Reading a nanobody interface on a helix-and-loop target, one swap at a time

Target, Mobile element protein from Flavobacteriales (possibly a single domain of it): MNNYQTSDKLREMRLNAMAELHTQYMKSKENHNLTTDEYLALLVDHEWEDRQNKKIDRLYKTAYFRQRLL
Starting binder, a nanobody: QVQLVESGGGSVQAGGSLRLSCAASGSVSSIKVMAWFRQAPGKGREGVAVIGRFPVTADAVKGRFTISQDNAKNTLYLQMNSLKPEDTAMYYCAASSSLRLFLVFFGGTADPYWGQGTQVTVSS

The two are predicted to dock like this:
Amino acid sequence: MNNYQTSDKLREMRLNAMAELHTQYMKSKENHNLTTDEYLALLVDHEWEDRQNKKIDRLYKTAYFRQRLL
Amino acid sequence: QVQLVESGGGSVQAGGSLRLSCAASGSVSSIKVMAWFRQAPGKGREGVAVIGRFPVTADAVKGRFTISQDNAKNTLYLQMNSLKPEDTAMYYCAASSSLRLFLVFFGGTADPYWGQGTQVTVSS
């Protein structure tokens, strides 16, 4: 099962959002007719957005926590 | 806040064409992904096509429907050709600040902004 081996390696590399999307894509019943570049872009954009959201969440929590200690 | 207003629905004979439009207003600079969904009577809402940096189209309408957008006008389009009675549904415009809207087309979920919908009726 090629898609599961790829997803496992992505998770091992800490690319969890990319791994999740790849697993969902391979399970999909629909043939979405994406080019290789389009699919790569989707994987990268999804992982990028996830990392930006987590970074923003940590900054808000840190700022809020520091305000409450003062 | 994003407001979405669909237009272009109507009644056509099978084999006909319609072009749906969706005008976005409000906080439109935050929108990353837009999509068309549809809901037939007695069925759940399903994804038809989605567009961000590139389009993805559901298999049921591939080759017949084309999603596109005009970034200068914040307007989403759905060109519907070779319409079938099975395409009869309420069509909804959706928009999101998250790329997760693409995941709906791969079995995921999302919580986008919704328009009120426009009815498309295809008679045999």

Residues are numbered sequentially along each chain as shown, so the nanobody numbers do not follow an antibody numbering scheme. The target site discussed here combines helical residues (Glu20, Leu21, Gln24, Tyr25, Ser28, Glu38, Ala41, Leu42, Asp45, His46 and Glu49) with a loop running from Lys29 to Leu34. It is rich in acidic side chains, with greasy ones such as Leu21 and Leu42 among them. The binder swaps fell in two of its binding loops, CDR2 and CDR3. Structures and outcomes alike were computed, not measured, so every binding effect below is a prediction. The model could not place the starting binder reliably on the target, so no contacts can be quoted for it.

Round one tried Val56Ile/Phe106Lys. Here's the takeaway: predicted binding got worse, and the parent sequence stayed as it was. Val56 sits in CDR2 and Phe106 in CDR3. Isoleucine is only a slightly larger greasy side chain, whereas lysine puts a positive charge where an aromatic ring had been. That charge may have been the costlier change, but the pair was not separated and neither version had a dependable pose.

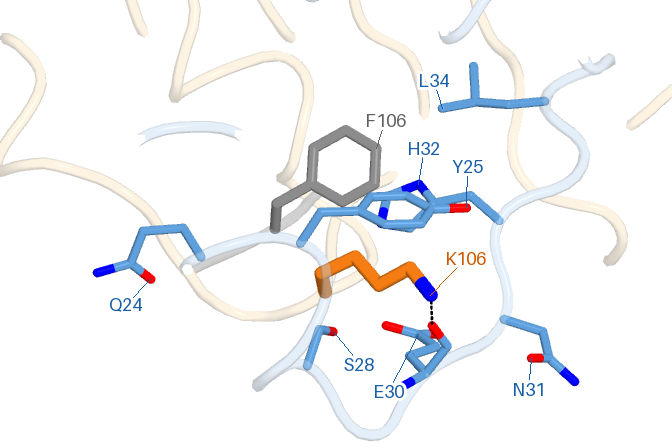
Val56Ile/Phe106Lys, showing position 106 with the old side chain in gray, the new one in orange and target residues including Gln24, Tyr25 and His32 in blue. Dashes in these pictures mark polar contacts in a single prediction; the text goes by what most predictions agree on, which may be fewer bonds.

Round two tried Ser98Arg/Phe105Gln, both in CDR3. In the presence of these swaps, predicted binding to the target appeared diminished, so the parent sequence was kept. Arginine is long and positively charged where serine is small, and glutamine is polar where phenylalanine is greasy. With no trustworthy contacts before or after, the loss cannot be assigned to either one.

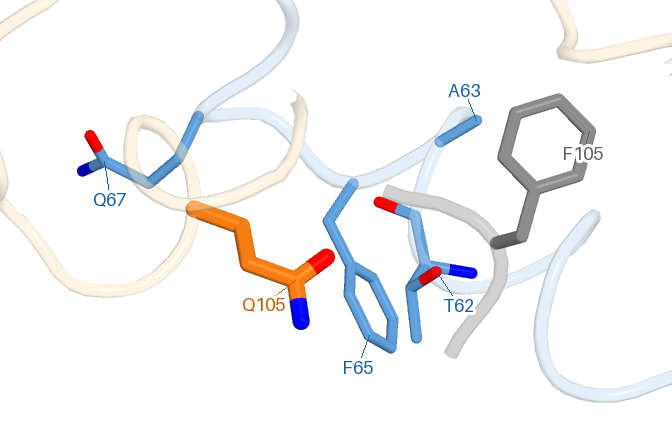
Ser98Arg/Phe105Gln, showing position 105 near target residues Thr62, Ala63, Phe65 and Gln67, with the old binder laid onto the new pose.

Round three, swaps Phe105Lys/Phe106Leu, predicted affinity: down. The parent sequence did not change. These neighbors in CDR3 lost both aromatic rings, one to a charged side chain and the other to a smaller greasy one. The new charge at 105 is a possible cause, but again there was no reliable placement to test that idea.

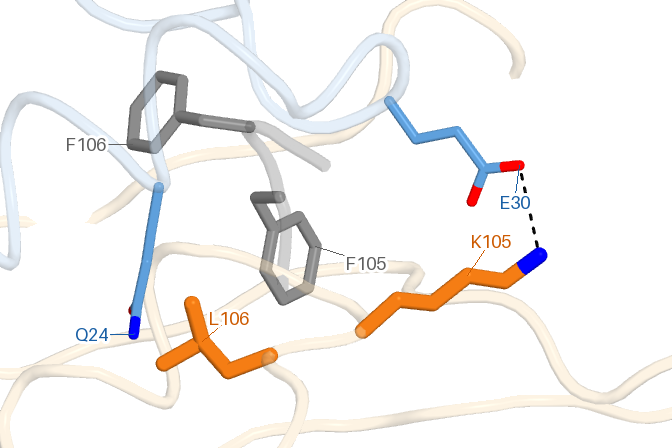
Phe105Lys/Phe106Leu near target residues Gln24 and Glu30, with the old binder laid onto the new pose.

Round four tried Phe54Arg alone. Here's the takeaway: predicted binding got worse, and the parent sequence carried on. Position 54 is in CDR2. Because this was a single swap, the loss belongs to it. Replacing a greasy ring with a charged, strongly water-loving side chain is the likely reason, although the model gave no firm contacts for either version.

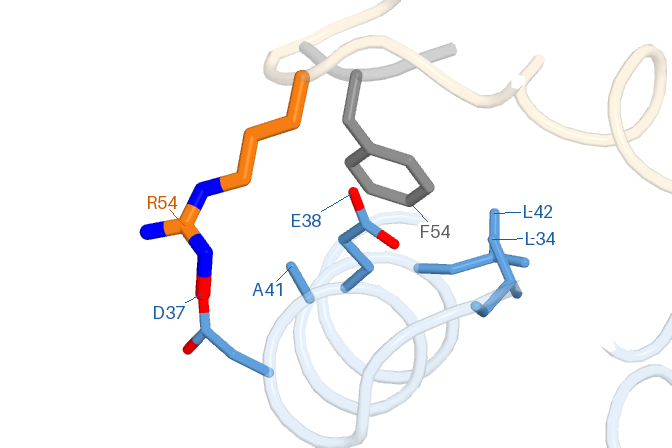
Phe54Arg near target residues Leu34, Asp37, Glu38, Ala41 and Leu42.

Round five tried Phe54Met/Phe105Ser. With both in place, binding to the target was predicted to be diminished, and the parent sequence was retained. Methionine at CDR2 position 54 is still greasy, though not aromatic; serine at CDR3 position 105 is small and polar. Without a dependable pose, there is no telling which swap did the harm.

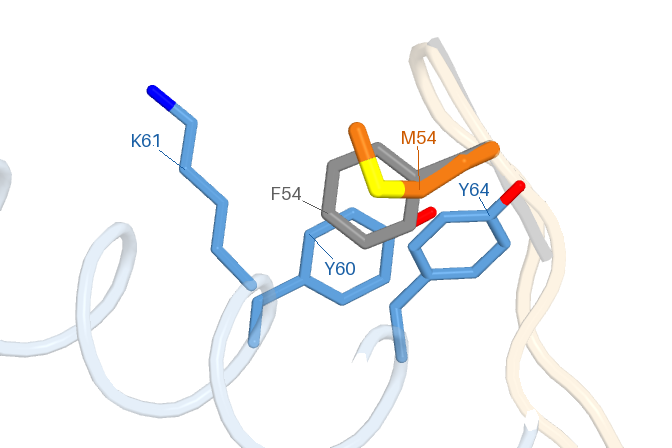
Phe54Met/Phe105Ser, showing position 54 near target residues Tyr60, Lys61 and Tyr64, with the old binder laid onto the new pose.

Round six, swaps Phe105Leu/Phe106Gly, predicted affinity: flat. The parent sequence stayed. This pair removed both CDR3 rings, leaving one medium-sized greasy side chain and one residue with no side chain to speak of. The lack of a penalty is hard to interpret, because the binder was not reliably placed with or without the rings.

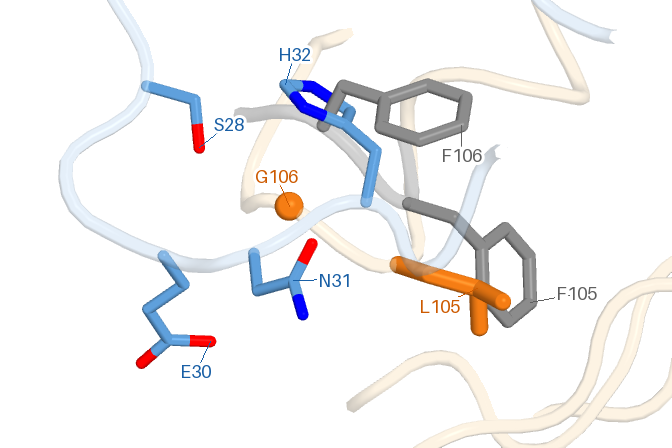
Phe105Leu/Phe106Gly near target residues Ser28, Glu30, Asn31 and His32, with the old binder laid onto the new pose.

Round seven tried Arg53Ile/Phe102Trp. Here's the takeaway: predicted binding got worse, and the parent sequence was unchanged. The CDR2 swap removed a positive charge, while the CDR3 swap enlarged an aromatic side chain. Giving up a positive charge against such an acidic site is a plausible cost, but no confident contacts backed it up, and the tryptophan could have contributed.

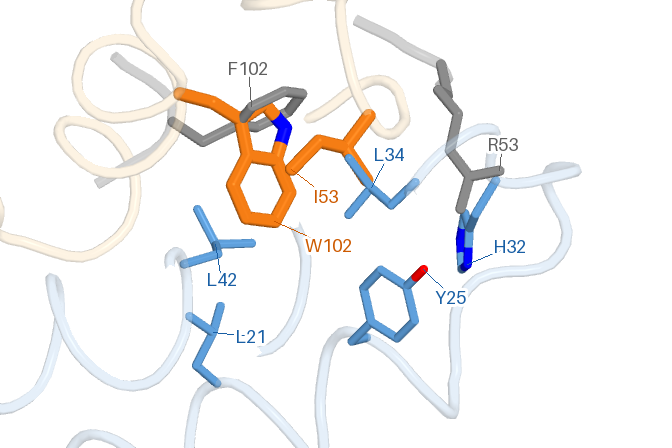
Arg53Ile/Phe102Trp near target residues Leu21, Tyr25, His32, Leu34 and Leu42, with the old binder laid onto the new pose.

Round eight tried Asp59Asn/Leu99Asp. In the presence of these swaps, binding to the target appeared enhanced in the prediction, and the pair became part of the parent sequence. Now the model offered contacts to read. In CDR2, Asn59 lay against target residues Glu30 and Asn31, and its side chain hydrogen-bonded to the backbone of Asn31. In CDR3, the backbone of Asp99 hydrogen-bonded to Glu49, but its negative charge sat close to those of Asp45 and Glu49. Removing a negative charge beside Glu30 probably helped; Asp99 looked like a mixed blessing.

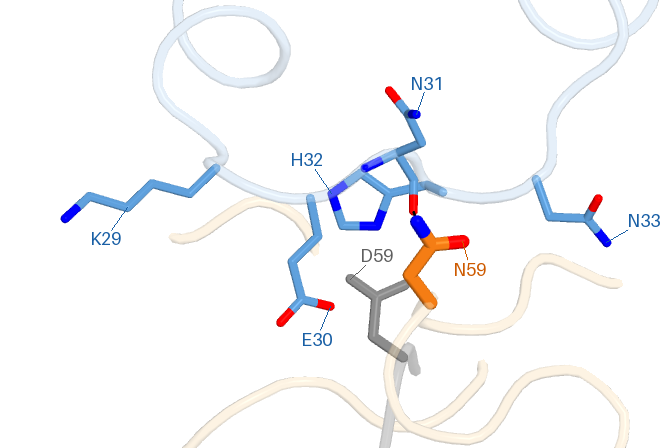
Asp59Asn, from the pair with Leu99Asp, near target residues Lys29, Glu30, Asn31, His32 and Asn33.

Round nine, swaps Asn59Asp/Phe105Tyr, predicted affinity: down. The parent sequence kept Asn59 and Phe105. Before the change, Asn59 touched Glu30 and Asn31 and hydrogen-bonded to the Asn31 backbone, while Phe105 only grazed His32. Afterwards neither position had a reliable placement. Bringing a negative charge back beside Glu30 is the likelier culprit, though the tyrosine came along with it.

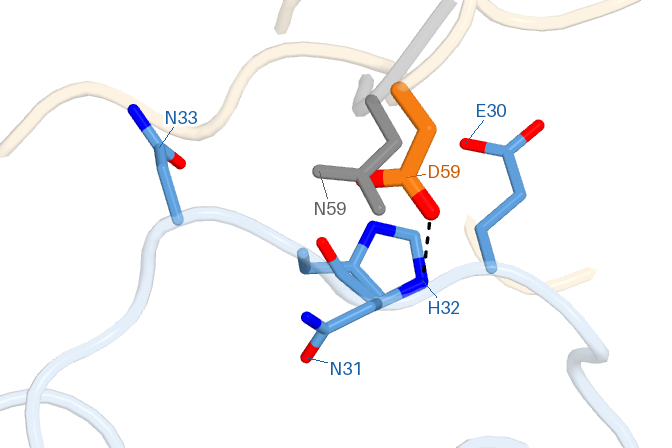
Asn59Asp, from the pair with Phe105Tyr, near target residues Glu30, Asn31, His32 and Asn33.

Round ten tried Phe54Ile/Phe102Tyr. Here's the takeaway: predicted binding improved, and both swaps entered the parent sequence. Yet the contacts barely changed. Ile54 rested on Glu38, Ala41 and Leu42 just as Phe54 had, and Tyr102 covered Leu42 just as Phe102 had. The contacts therefore do not explain the gain, nor do they say which swap earned it.

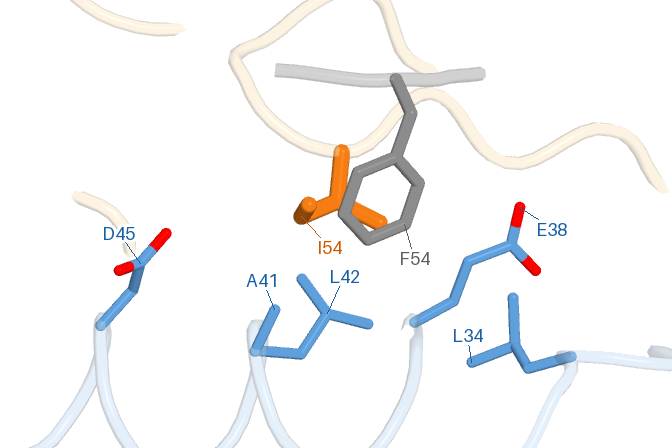
Phe54Ile, from the pair with Phe102Tyr, near target residues Leu34, Glu38, Ala41, Leu42 and Asp45.

Round eleven tried Arg53Leu/Asp99Val. With these swaps, predicted binding to the target appeared greatly diminished, and the parent sequence stood. Arg53 had formed a salt bridge with the target's Asp45. Asp99 had packed against Glu49 while sitting uncomfortably near the negative charges of Asp45 and Glu49. Neither replacement had a dependable pose. Leucine cannot form a salt bridge, so losing that charge pairing probably hurt, but the share due to Asp99Val is unknown.

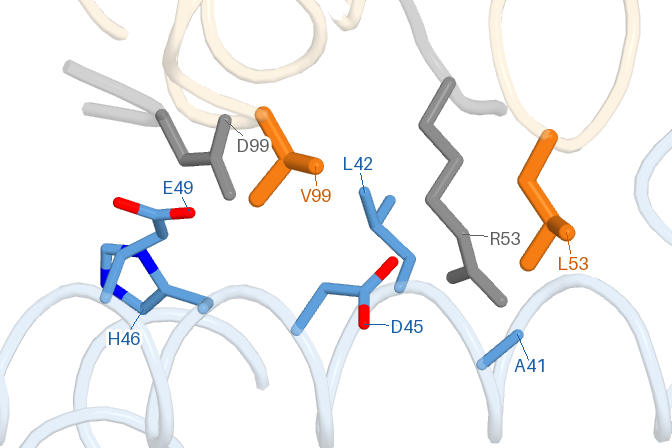
Arg53Leu/Asp99Val near target residues Ala41, Leu42, Asp45, His46 and Glu49.

Round twelve, swaps Leu103Phe/Phe106Glu, predicted affinity: sharply down. The parent sequence was left alone. In CDR3, Leu103 had nestled against Glu20, Leu21 and Gln24. Phe106 had covered Leu21, Gln24, Tyr25, His32 and Leu42, with its backbone hydrogen-bonded to Ser28. Both sets of contacts lost their reliable placement. A charged glutamate is a poor stand-in for a ring resting on greasy residues, which may explain much of the loss, though the bulkier Phe103 could have added to it.

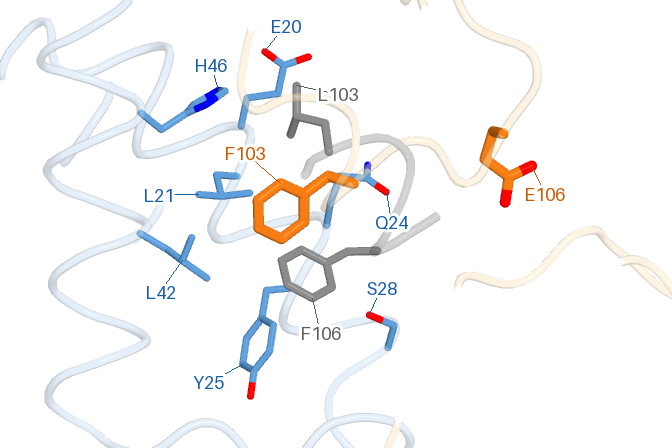
Leu103Phe/Phe106Glu near target residues Glu20, Leu21, Gln24, Tyr25, Ser28, Leu42 and His46, with the variant laid onto the earlier design's pose.

Round thirteen tried Asn59Asp/Tyr102Phe. Here's the takeaway: predicted binding got much worse, so the parent sequence held. Asn59 had been busy: its side chain hydrogen-bonded to the backbones of Glu30, Asn31 and Asn33, its own backbone bonded to that of Asn31, and it packed on Asn31 and His32. Tyr102 simply covered Leu42. Neither new residue was confidently placed. Aspartate's negative charge near Glu30 again offers a likely reason, with some doubt left by the second swap.

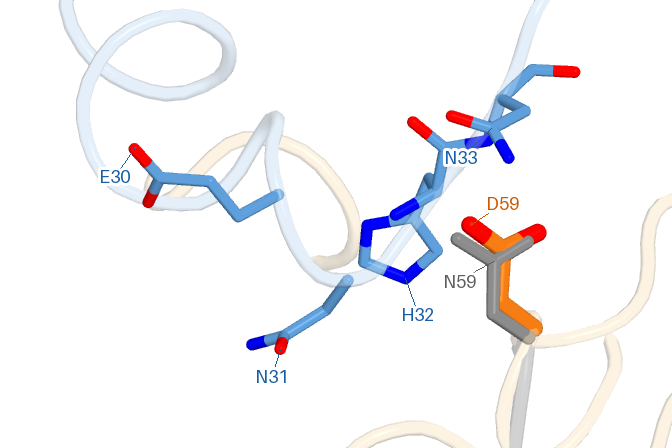
Asn59Asp, from the pair with Tyr102Phe, near target residues Glu30, Asn31, His32 and Asn33, with the variant laid onto the earlier design's pose.

Round fourteen tried Phe105Tyr on its own. In the presence of this swap, predicted binding to the target appeared essentially unaffected, and the parent sequence kept Phe105. The phenylalanine had packed on His32; the tyrosine made only a fleeting contact with it. Both are aromatic and His32 was the only partner, so there was probably little to gain or lose.

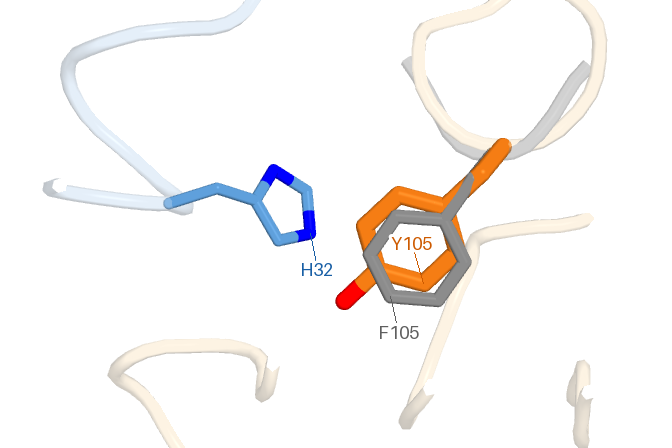
Phe105Tyr near target residue His32.

Round fifteen, swaps Asn59Asp/Phe106Leu, predicted affinity: sharply down. The parent sequence did not move. The exchange put at risk both Asn59's hydrogen bonds to the loop backbone and Phe106's broad cover over Leu21, Gln24, Tyr25, His32 and Leu42. Neither replacement had a trustworthy pose. The added negative charge near Glu30 is a likely contributor, but leucine's smaller surface may also have mattered.

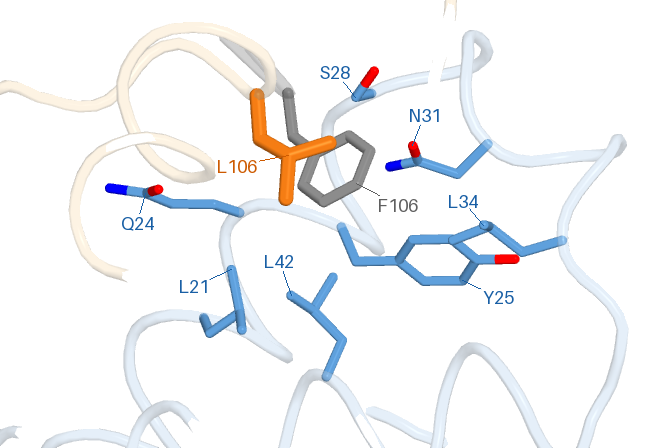
Phe106Leu, from the pair with Asn59Asp, near target residues including Leu21, Gln24, Tyr25, Ser28 and Leu42.

Round sixteen tried Asp99Thr alone. Here's the takeaway: predicted binding improved, and Thr99 joined the parent sequence. Asp99 had packed on Glu49 with its charge close to Asp45 and Glu49. Thr99 kept the packing and the backbone hydrogen bond to Glu49, and it also hydrogen-bonded to His46 and Glu49. The likely reason is that threonine is uncharged, which relieves the repulsion, yet still polar enough to hydrogen-bond. As a single swap, it earns the credit outright.

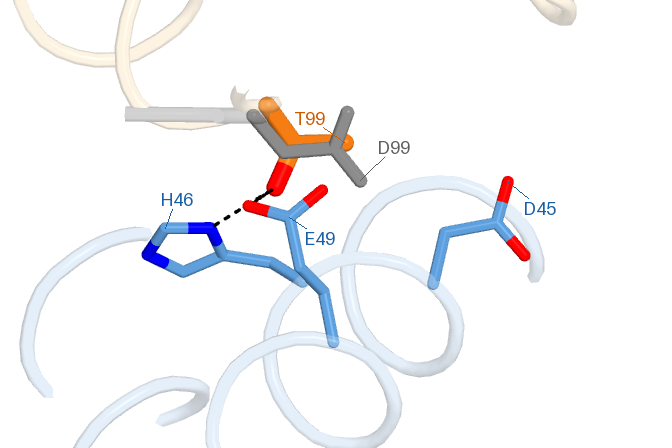
Asp99Thr near target residues Asp45, His46 and Glu49.

Round seventeen tried Gly52Tyr/Asn59Asp. With these CDR2 swaps, binding to the target was predicted to be diminished, and the parent sequence stayed. Gly52 had no steady contact, while Tyr52 packed on Asp45 and Glu49 and hydrogen-bonded to Glu49. Asp59 still reached the backbones of Asn31 and His32, but its charge now lay close to Glu30. Elsewhere, Thr99's backbone and Ser98 each lost a hydrogen bond to Glu49, and Val56 lost its packing on Leu34. Repulsion at Glu30 probably outweighed the tyrosine's new contacts, though the pair was not tested apart.

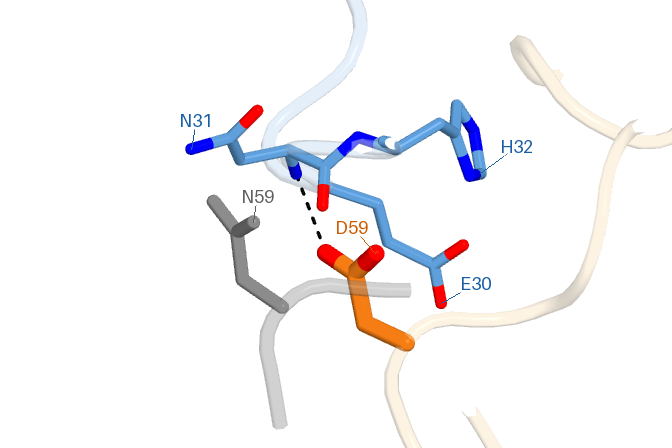
Asn59Asp, from the pair with Gly52Tyr, near target residues Glu30, Asn31 and His32.

Round eighteen, swaps Ile54Phe/Ser98Gly, predicted affinity: up. Both entered the parent sequence. Phe54 spread over Leu34, Glu38, Ala41 and Leu42, where Ile54 had covered only Glu38 and Ala41. Gly98 gave up Ser98's hydrogen bond to Glu49. Thr99 gained packing on Leu42 and Asp45, while Lys32 and Arg100 lost salt bridges to Glu49 and Glu20. The larger ring's wider greasy cover may account for the gain, but glycine's part was not isolated.

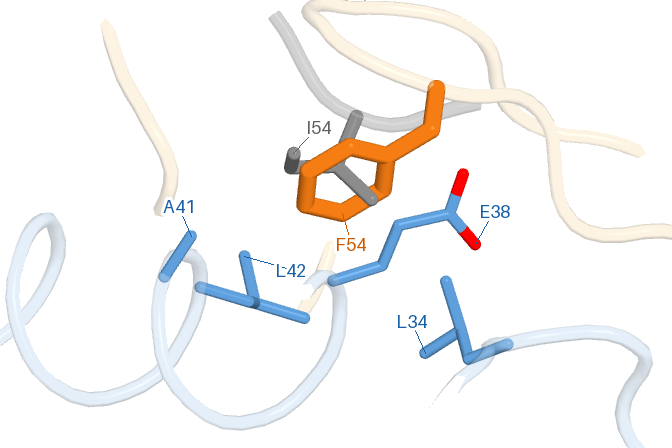
Ile54Phe, from the pair with Ser98Gly, near target residues Leu34, Glu38, Ala41 and Leu42.

That last parent sequence was the best overall, predicted to bind far better than the start, with moderate confidence in its modelled interface. It differs from the start by Asp59Asn, Ser98Gly, Leu99Thr and Phe102Tyr.
Best design: QVQLVESGGGSVQAGGSLRLSCAASGSVSSIKVMAWFRQAPGKGREGVAVIGRFPVTANAVKGRFTISQDNAKNTLYLQMNSLKPEDTAMYYCAASSGTRLYLVFFGGTADPYWGQGTQVTVSS

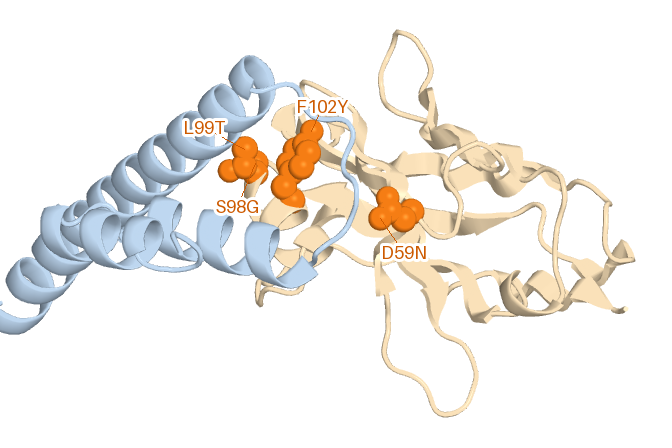
The whole final complex, with the target in pale blue, the binder in pale orange and the side chains that differ from the start as orange spheres.

What does this target want from a binder? The predictions favor an uncharged, hydrogen-bonding side chain at position 59, facing the loop around Glu30 and Asn31. Asparagine filled that role, and every return to aspartate scored worse, though always alongside another swap. At position 99, near Asp45, His46 and Glu49, they favor a small, neutral, polar residue: threonine beat aspartate in a clean comparison. At position 53, a positive charge to pair with Asp45 looks valuable, since both greasy replacements came with losses, each in a pair.

Greasy contacts carry much of the rest. Position 54 wants a greasy side chain over Ala41 and Leu42, and arginine there was unfavorable by itself. Phenylalanine and isoleucine each appeared in improved pairs, so the choice between them is not settled. Leu103 and Phe106 cover the patch around Leu21 and Gln24, and an aromatic ring at 106 looks sensible. That advice is tentative, because its replacements were never tested alone and one early pair with glycine there cost nothing. An aromatic residue at 102 suits Leu42, with tyrosine the one retained. Position 105 tolerates either phenylalanine or tyrosine.

Above all, the predictions advise against placing negative charge beside the target's own acidic residues, and against giving up greasy cover or a well-paired positive charge without something to replace it.